Client: The target is the Ltp-like HTH region domain of a putative host cell surface-exposed lipoprotein from the Terrabacteria group: METEVKEEDTIPREYKAALQKAASYAENMYMSKAAIYDQLVSEYGEGFPPEAAQYAIDNIEWNWKENALKKAQSYAETMSMSDSSIYEQLVSEHGEKFTPEEAQYAIDNLK

My starting nanobody, numbered sequentially along the chain, is: QVQLQESGGGLVQAGGSLRLSCAASGNIFRIDIMGWYRQAPGKEREFVAAITLFGNTNYADSVKGRFTISRDNAKNTVYLQMNSLKPEDTAVYYCASDFGIYWGQGTQVTVSS

Structure prediction before any mutation:
Amino acid sequence: METEVKEEDTIPREYKAALQKAASYAENMYMSKAAIYDQLVSEYGEGFPPEAAQYAIDNIEWNWKENALKKAQSYAETMSMSDSSIYEQLVSEHGEKFTPEEAQYAIDNLK
Amino acid sequence: QVQLQESGGGLVQAGGSLRLSCAASGNIFRIDIMGWYRQAPGKEREFVAAITLFGNTNYADSVKGRFTISRDNAKNTVYLQMNSLKPEDTAVYYCASDFGIYWGQGTQVTVSS
Repeated sequence: METEVKEEDTIPREYKAALQKAASYAENMYMSKAAIYDQLVSEYGEGFPPEAAQYAIDNIEWNWKENALKKAQSYAETMSMSDSSIYEQLVSEHGEKFTPEEAQYAIDNLK
Repeated sequence: QVQLQESGGGLVQAGGSLRLSCAASGNIFRIDIMGWYRQAPGKEREFVAAITLFGNTNYADSVKGRFTISRDNAKNTVYLQMNSLKPEDTAVYYCASDFGIYWGQGTQVTVSS
């Protein structure tokens, strides 16, 4: 009996592509995990099947708190927003979609 | 993958108005912040205005009260209404998204006396 299946050989191409795109968005656009999912599945974005996008989100490893901080710094520098307004922008379902924990980390470390 | 295209620049007399547009295209679901910067010959690029997806705005002090930024989220398009134009507003105006990750090619605005 096989003790392990070689996952890279059995993973569909679109799943691997979605994961690569997720990493690019996290690195280059400082996006939240939830916003990356939206970008991956949207017909106006990457157009991946939901299962490929879910695989990407389930397998990506990233410092989401640090992304929230980078976004907060950008809002503070460019928009002169208060900490409370930045927090709201970070957590909003119609905004950056960071978790409250990630957004609070960003506010606590904003310089 | 994101492309920004400015339009609406041109020659205008002092006191006049122009409306700049910037359309975003490419594989994009949402652009959280869009803005305008400008660069006069021999000067550094400077901030003009920015607007978030939900309508929060910021303006450089030099343009407050004269310029208005707005956006049409359905079109991923940002606008800059420039009123009471002065010769010192003469510059190449650049559209930027996501705090300067993507930039347009620029559109020339020239304000004559």

Where does it sit?

Consultant: On a largely helical surface. CDR1 lies by target Asp38, Gln39 and Tyr44, CDR2 by target Met79, Gln89 and His94, and CDR3 by target Met29, Ser74 and Thr78. Every structure and binding outcome here is computed, not measured. The reference is always the best design so far.

Client: Binder Thr52 rests against target Tyr75 and Met79, and binder Phe54 against target Gln89, Ser92, His94 and Gly95. What would you expect from T52V+F54A?

Consultant: Expect weaker binding, likely. No reliable pose emerges. Losing the hydroxyl, the ring or both may be responsible.

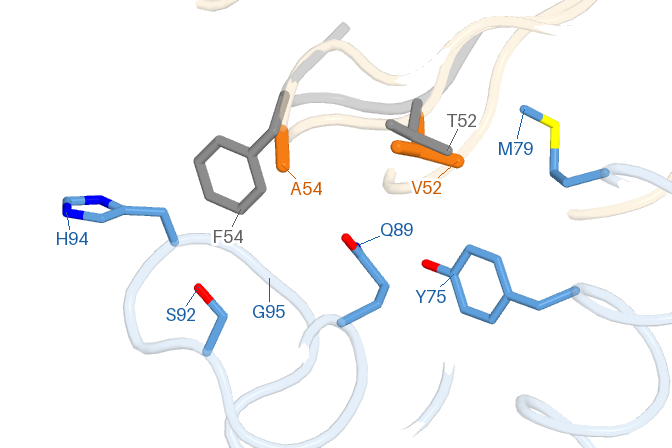
T52V+F54A near target Tyr75, Met79, Gln89 and His94, with old side chains gray, new ones orange and target residues blue. Throughout, dashed lines are the polar contacts of just the one model drawn; the text goes by what most predictions agree on, which may be fewer bonds.

Client: Binder Ala50 touches target Met79. What's the verdict on A50N?

Consultant: Unfavorable: weaker predicted binding, with an uncertain pose. A larger, polar side chain may fit poorly against methionine.

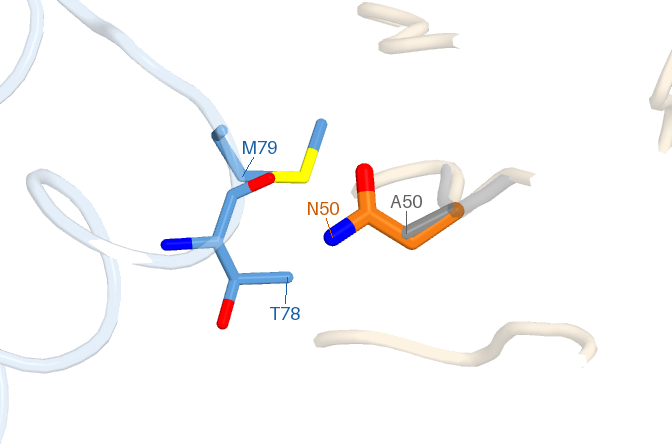
A50N in the reference pose, near target Thr78 and Met79.

Client: Binder Arg30 forms a salt bridge with target Asp38 and a hydrogen bond to the target's Gly95 backbone. Binder Phe99 lies against target Ser74, Tyr75 and Thr78. How would you describe the impact of R30E+F99D?

Consultant: Negative, most likely, and the model cannot place the variant reliably. Glu30 could repel target Asp38, but neither swap is isolated.

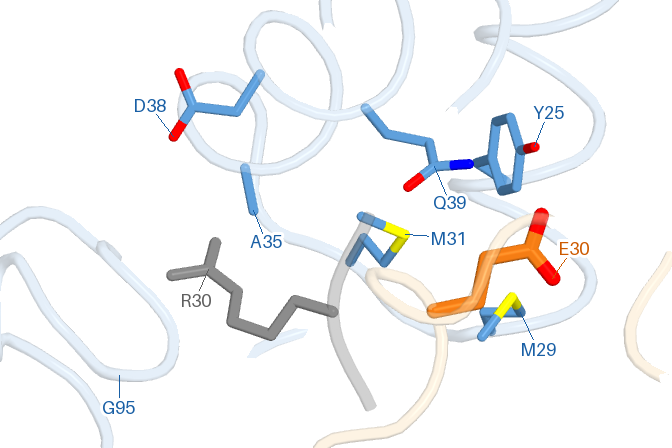
R30E in the reference pose, near target Asp38, Gln39 and Gly95.

Client: Does A50I, replacing that same alanine beside target Met79, improve on the reference?

Consultant: No, predicted binding declines, without a dependable pose. Since polar and hydrophobic replacements both lose, space is probably tight here.

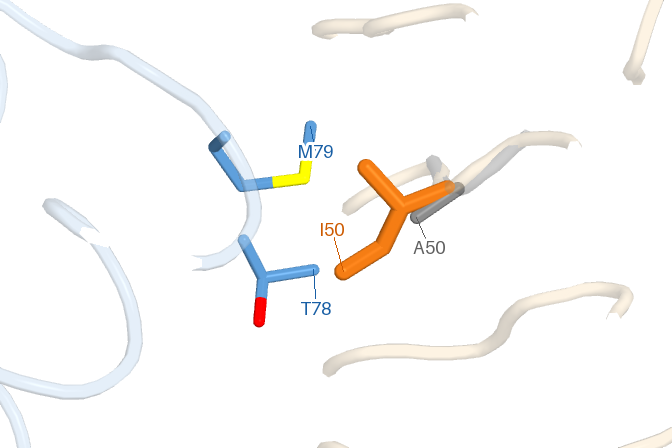
A50I in the reference pose, near target Thr78 and Met79.

Client: What would you expect from T52H, at the threonine touching target Tyr75 and Met79?

Consultant: Probably weaker binding, with no trustworthy pose. The ring may be too bulky for threonine's place.

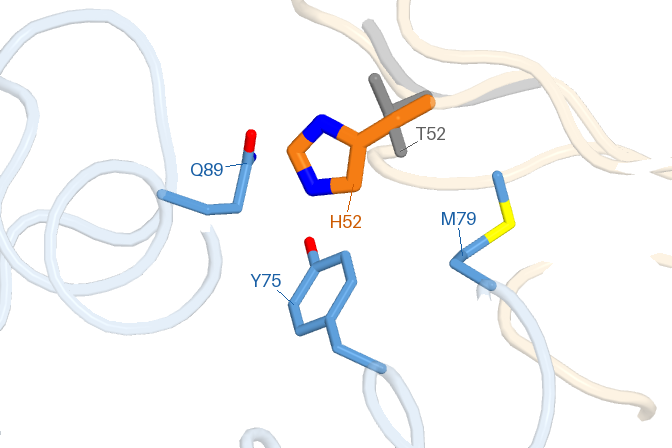
T52H in the reference pose, near target Tyr75, Met79 and Gln89.

Client: Binder Ile28 hydrogen-bonds to target Tyr44, backbone to backbone. Binder Phe29 contacts target Asp38, Gln39 and Ser42, and binder Arg30 has its salt bridge. Your verdict on I28L+F29Y+R30S?

Consultant: Unfavorable: the prediction is weaker binding and an unresolved pose. Reshaping this much of CDR1 may unsettle it, though no single swap can be blamed.

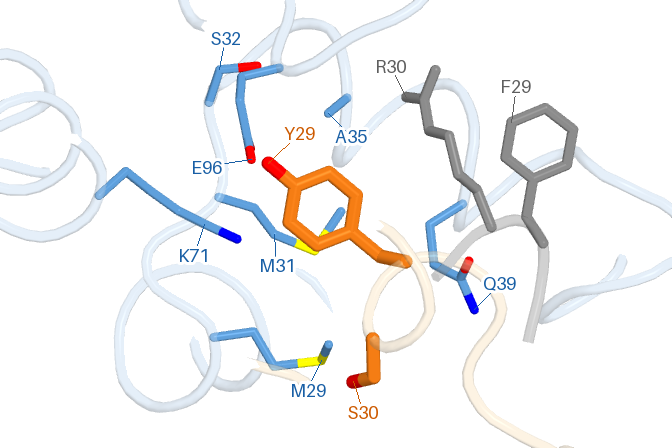
F29Y+R30S in the reference pose, near target Met31, Ala35 and Gln39.

Client: Binder Phe99 covers target Ser74, Tyr75 and Thr78, while binder Ile101 grazes target Asn28 and Met29. What is the impact of F99D+I101A?

Consultant: Most likely negative, with the placement in doubt. Both swaps strip hydrophobic surface from CDR3, which may cost too much together.

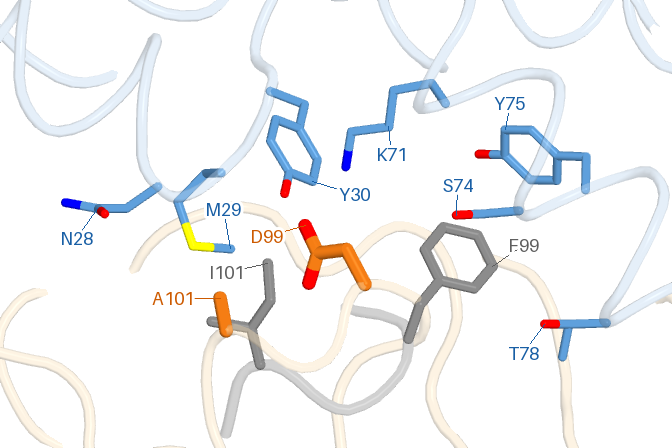
F99D+I101A near target Asn28, Met29, Ser74, Tyr75 and Thr78.

Client: Binder Ile28 has its backbone bond to target Tyr44, binder Leu53 skims target His94, and binder Phe54 spans target Gln89 to Gly95. Does I28Y+L53F+F54L beat the reference?

Consultant: Yes, predicted binding improves, making this the new reference. Tyr28 keeps the backbone bond, Phe53 settles against target His94, and Leu54 retains target Gln89 and His94. Fuller contact at position 53 may help, but the swaps share the credit.

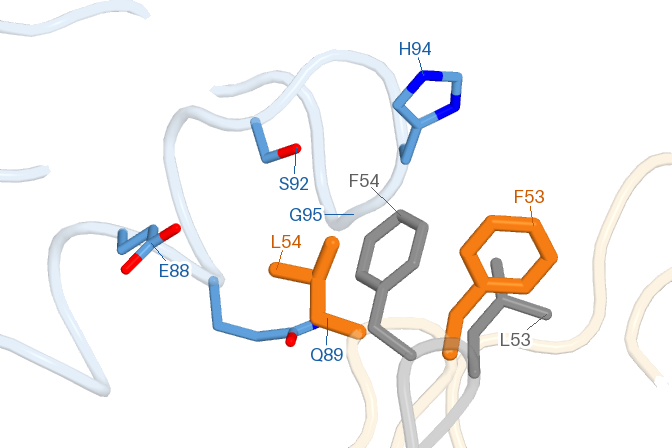
F54L+L53F near target Gln89, Ser92 and His94.

Client: What would you expect from F29T+F99Y? Binder Phe29 lies along target Asp38, Gln39 and Ser42, and binder Phe99 along target Ser74, Tyr75 and Thr78.

Consultant: Expect weaker binding. Thr29 hydrogen-bonds to target Gln39 and touches target Tyr44, but leaves Asp38 and Ser42. Tyr99 keeps only target Ser74, and binder Tyr28 loses its backbone bond. The added contacts apparently don't repay those losses.

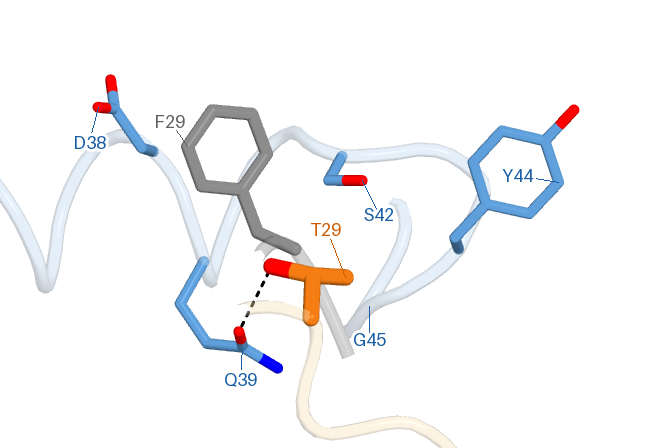
F29T near target Asp38, Gln39, Ser42 and Tyr44.

Client: Binder Leu54 touches target Gln89 and His94, and binder Ile101 now rests on target Met29. The verdict on L54F+I101R?

Consultant: Indifferent: no real predicted change, so the reference stays. Phe54 regains target Ser92 and Gly95, and Arg101 hydrogen-bonds to target Tyr30 and the Asn28 backbone. Losing the contact with target Met29 and binder Tyr28's backbone bond may offset this.

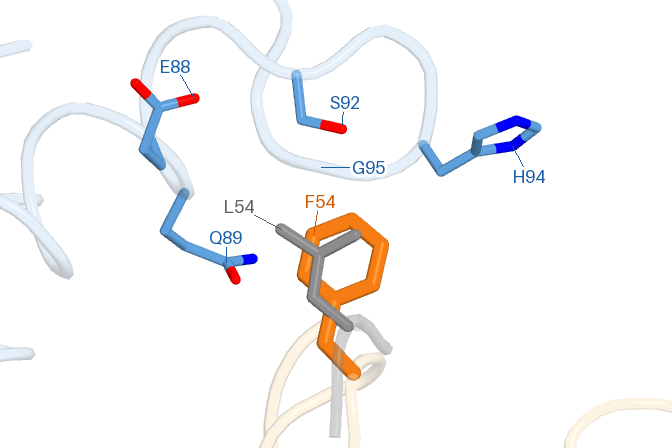
L54F near target Gln89, Ser92, His94 and Gly95.

Client: Binder Asp32 sits close to target Glu96, and binder Asn56 only brushes target Met79, Met81 and Gln89. How would you describe the impact of D32S+N56Y?

Consultant: Positive, most likely, and it becomes the reference. Ser32 hydrogen-bonds to target Lys71 and Glu96. Tyr56 lies against target Met81 and Ser85 and hydrogen-bonds to target Glu88, while binder Thr52 gains a bond to target Gln89. Relieving repulsion between acids and filling an underused patch could both contribute.

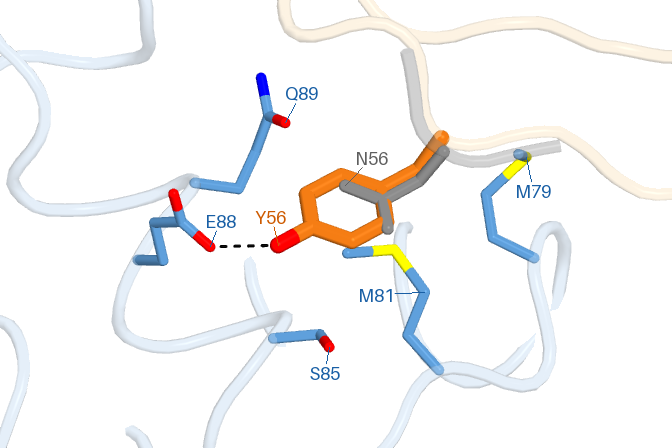
N56Y near target Met81, Ser85 and Glu88.

Client: In this reference, binder Tyr28 touches target Met29, Met31 and Gln39, binder Phe29 reaches from target Asp38 to Tyr44, and binder Phe53 meets target His94. Is Y28H+F29Y+F53M an improvement?

Consultant: No, predicted binding declines sharply and the pose changes. His28 and Tyr29 make no lasting target contact, and Met53 lands on target Tyr44. The original aromatic pair probably helps anchor CDR1, though the swap at 53 could matter too.

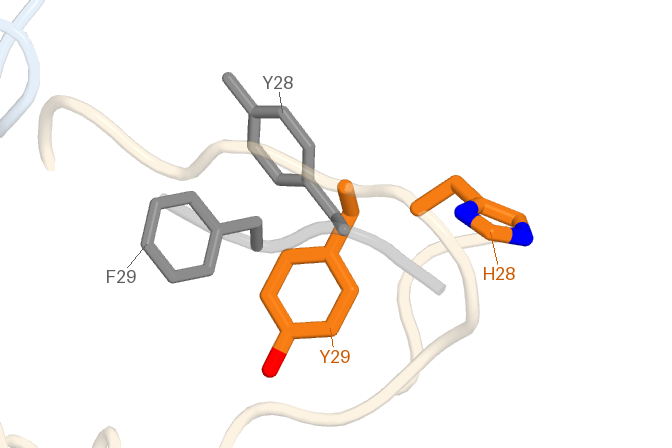
F29Y+Y28H, with the reference laid onto the variant's pose.

Client: What would you expect from F53R alone, replacing the ring against target His94?

Consultant: Expect stronger binding, probably, so it carries forward. Arg53 hydrogen-bonds to the target's His94 backbone, while binder Phe29 adds target Gly45 and binder Arg30 adds target Ala35. A long hydrogen-bond donor seems to suit this loop's backbone oxygens.

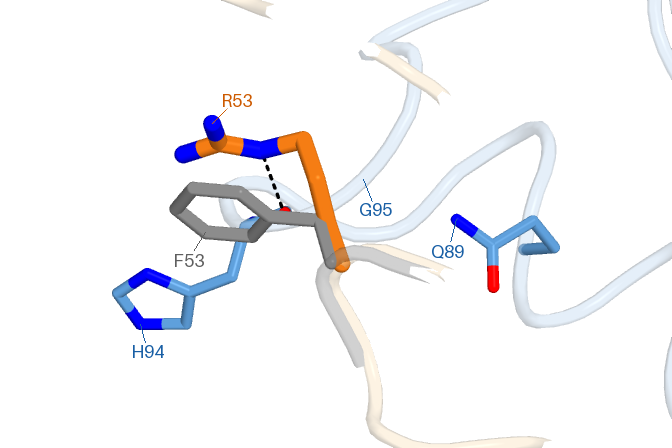
F53R near target Gln89, His94 and Gly95.

Client: With binder Arg53 bonded there and binder Ile101 on target Met29, what's the verdict on R53Y+I101E?

Consultant: Strongly unfavorable: much weaker predicted binding. Tyr53 hardly reaches target His94, Glu101 holds no stable contact, and binder Asp98 also leaves target Met29. Loosening CDR2 and CDR3 together plausibly explains the drop.

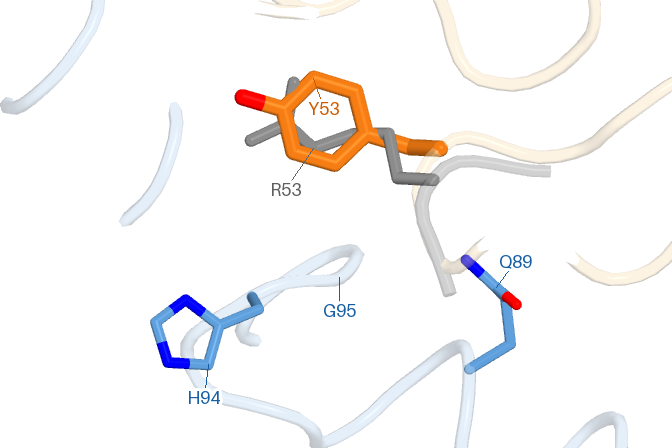
R53Y near target Gln89, His94 and Gly95.

Client: Binder Arg30 touches target Ala35, pairs with target Asp38 and bonds to the target backbone at Glu93 and Gly95. Binder Phe99 still covers target Ser74, Tyr75 and Thr78. What is the impact of R30L+F99D?

Consultant: Likely positive, giving a new reference. Leu30 nestles against target Met31, Ala35 and Gln39, with a backbone bond to Gln39. Asp99 hydrogen-bonds to target Ser74 and Thr78, binder Ile33 adds target Tyr75, and binder Arg53 shifts its bond to target Gly95. Hydrophobic packing seems able to replace the salt bridge. F99D also appears in earlier losing variants, so its value may depend on the surrounding swaps.

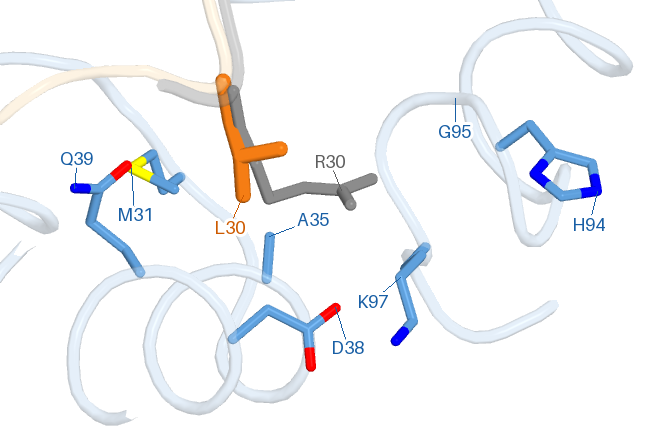
R30L near target Met31, Ala35, Asp38 and Gln39.

Client: Binder Leu30 and Asp99 have those contacts, and binder Ile33 lies against target Tyr75, Thr78 and Met79. Does L30V+I33R+D99Y improve on the reference?

Consultant: No, predicted binding falls steeply, and no credible pose remains. Valine has less reach, arginine brings charge to a hydrophobic patch, and tyrosine may disrupt the bonds to target Ser74 and Thr78. Any of these could contribute.

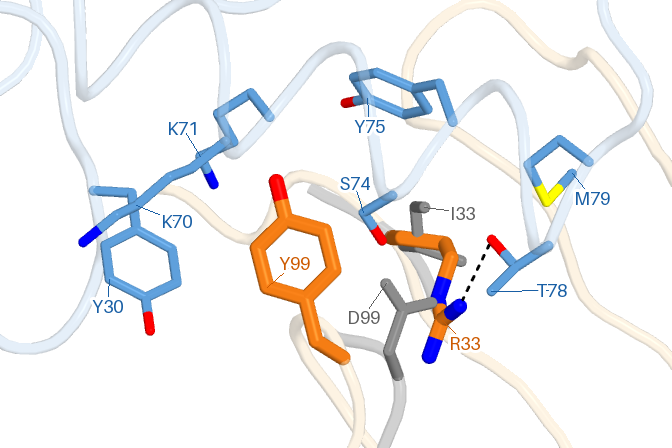
I33R+D99Y near target Ser74, Tyr75, Thr78 and Met79.

Client: Which design is best overall?

Consultant: The one carrying I28Y+R30L+D32S+L53R+F54L+N56Y+F99D, predicted to bind far better than the start, with a confidently modelled interface: QVQLQESGGGLVQAGGSLRLSCAASGNYFLISIMGWYRQAPGKEREFVAAITRLGYTNYADSVKGRFTISRDNAKNTVYLQMNSLKPEDTAVYYCASDDGIYWGQGTQVTVSS

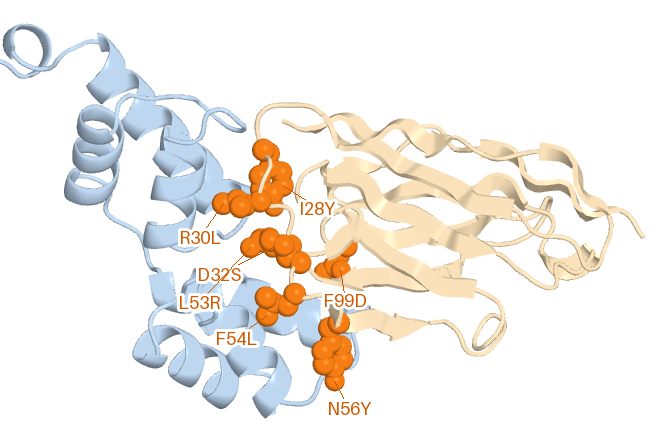
The final complex, with the target pale blue, the binder pale orange and side chains that differ from the start as orange spheres.

Client: So what does this target want from a binder?

Consultant: In CDR1, the predictions favor aromatic Tyr28 against target Tyr25 and Met29, Phe29 along target Asp38 to Gly45, and hydrophobic Leu30 by target Met31 and Ala35, with backbone bonds to target Gln39. They favor small, neutral Ser32 by target Lys71 and Glu96.

Around target Met79, they favor hydrophobic Ile33 and compact Ala50 and Thr52. The rest of CDR2 does best with Arg53 donating to the target's His94–Gly95 backbone, leucine or possibly phenylalanine at 54, and Tyr56 over target Met81. In CDR3, Asp99 suits target Ser74 and Thr78 when accompanied by Leu30, and Ile101 covers target Met29.

They argue against extra bulk at binder positions 50 and 52 and, less certainly, against replacing Phe29 or placing acids at 30, 32 or 101. Those last cautions rest on combined swaps, as do most of the gains apart from Arg53.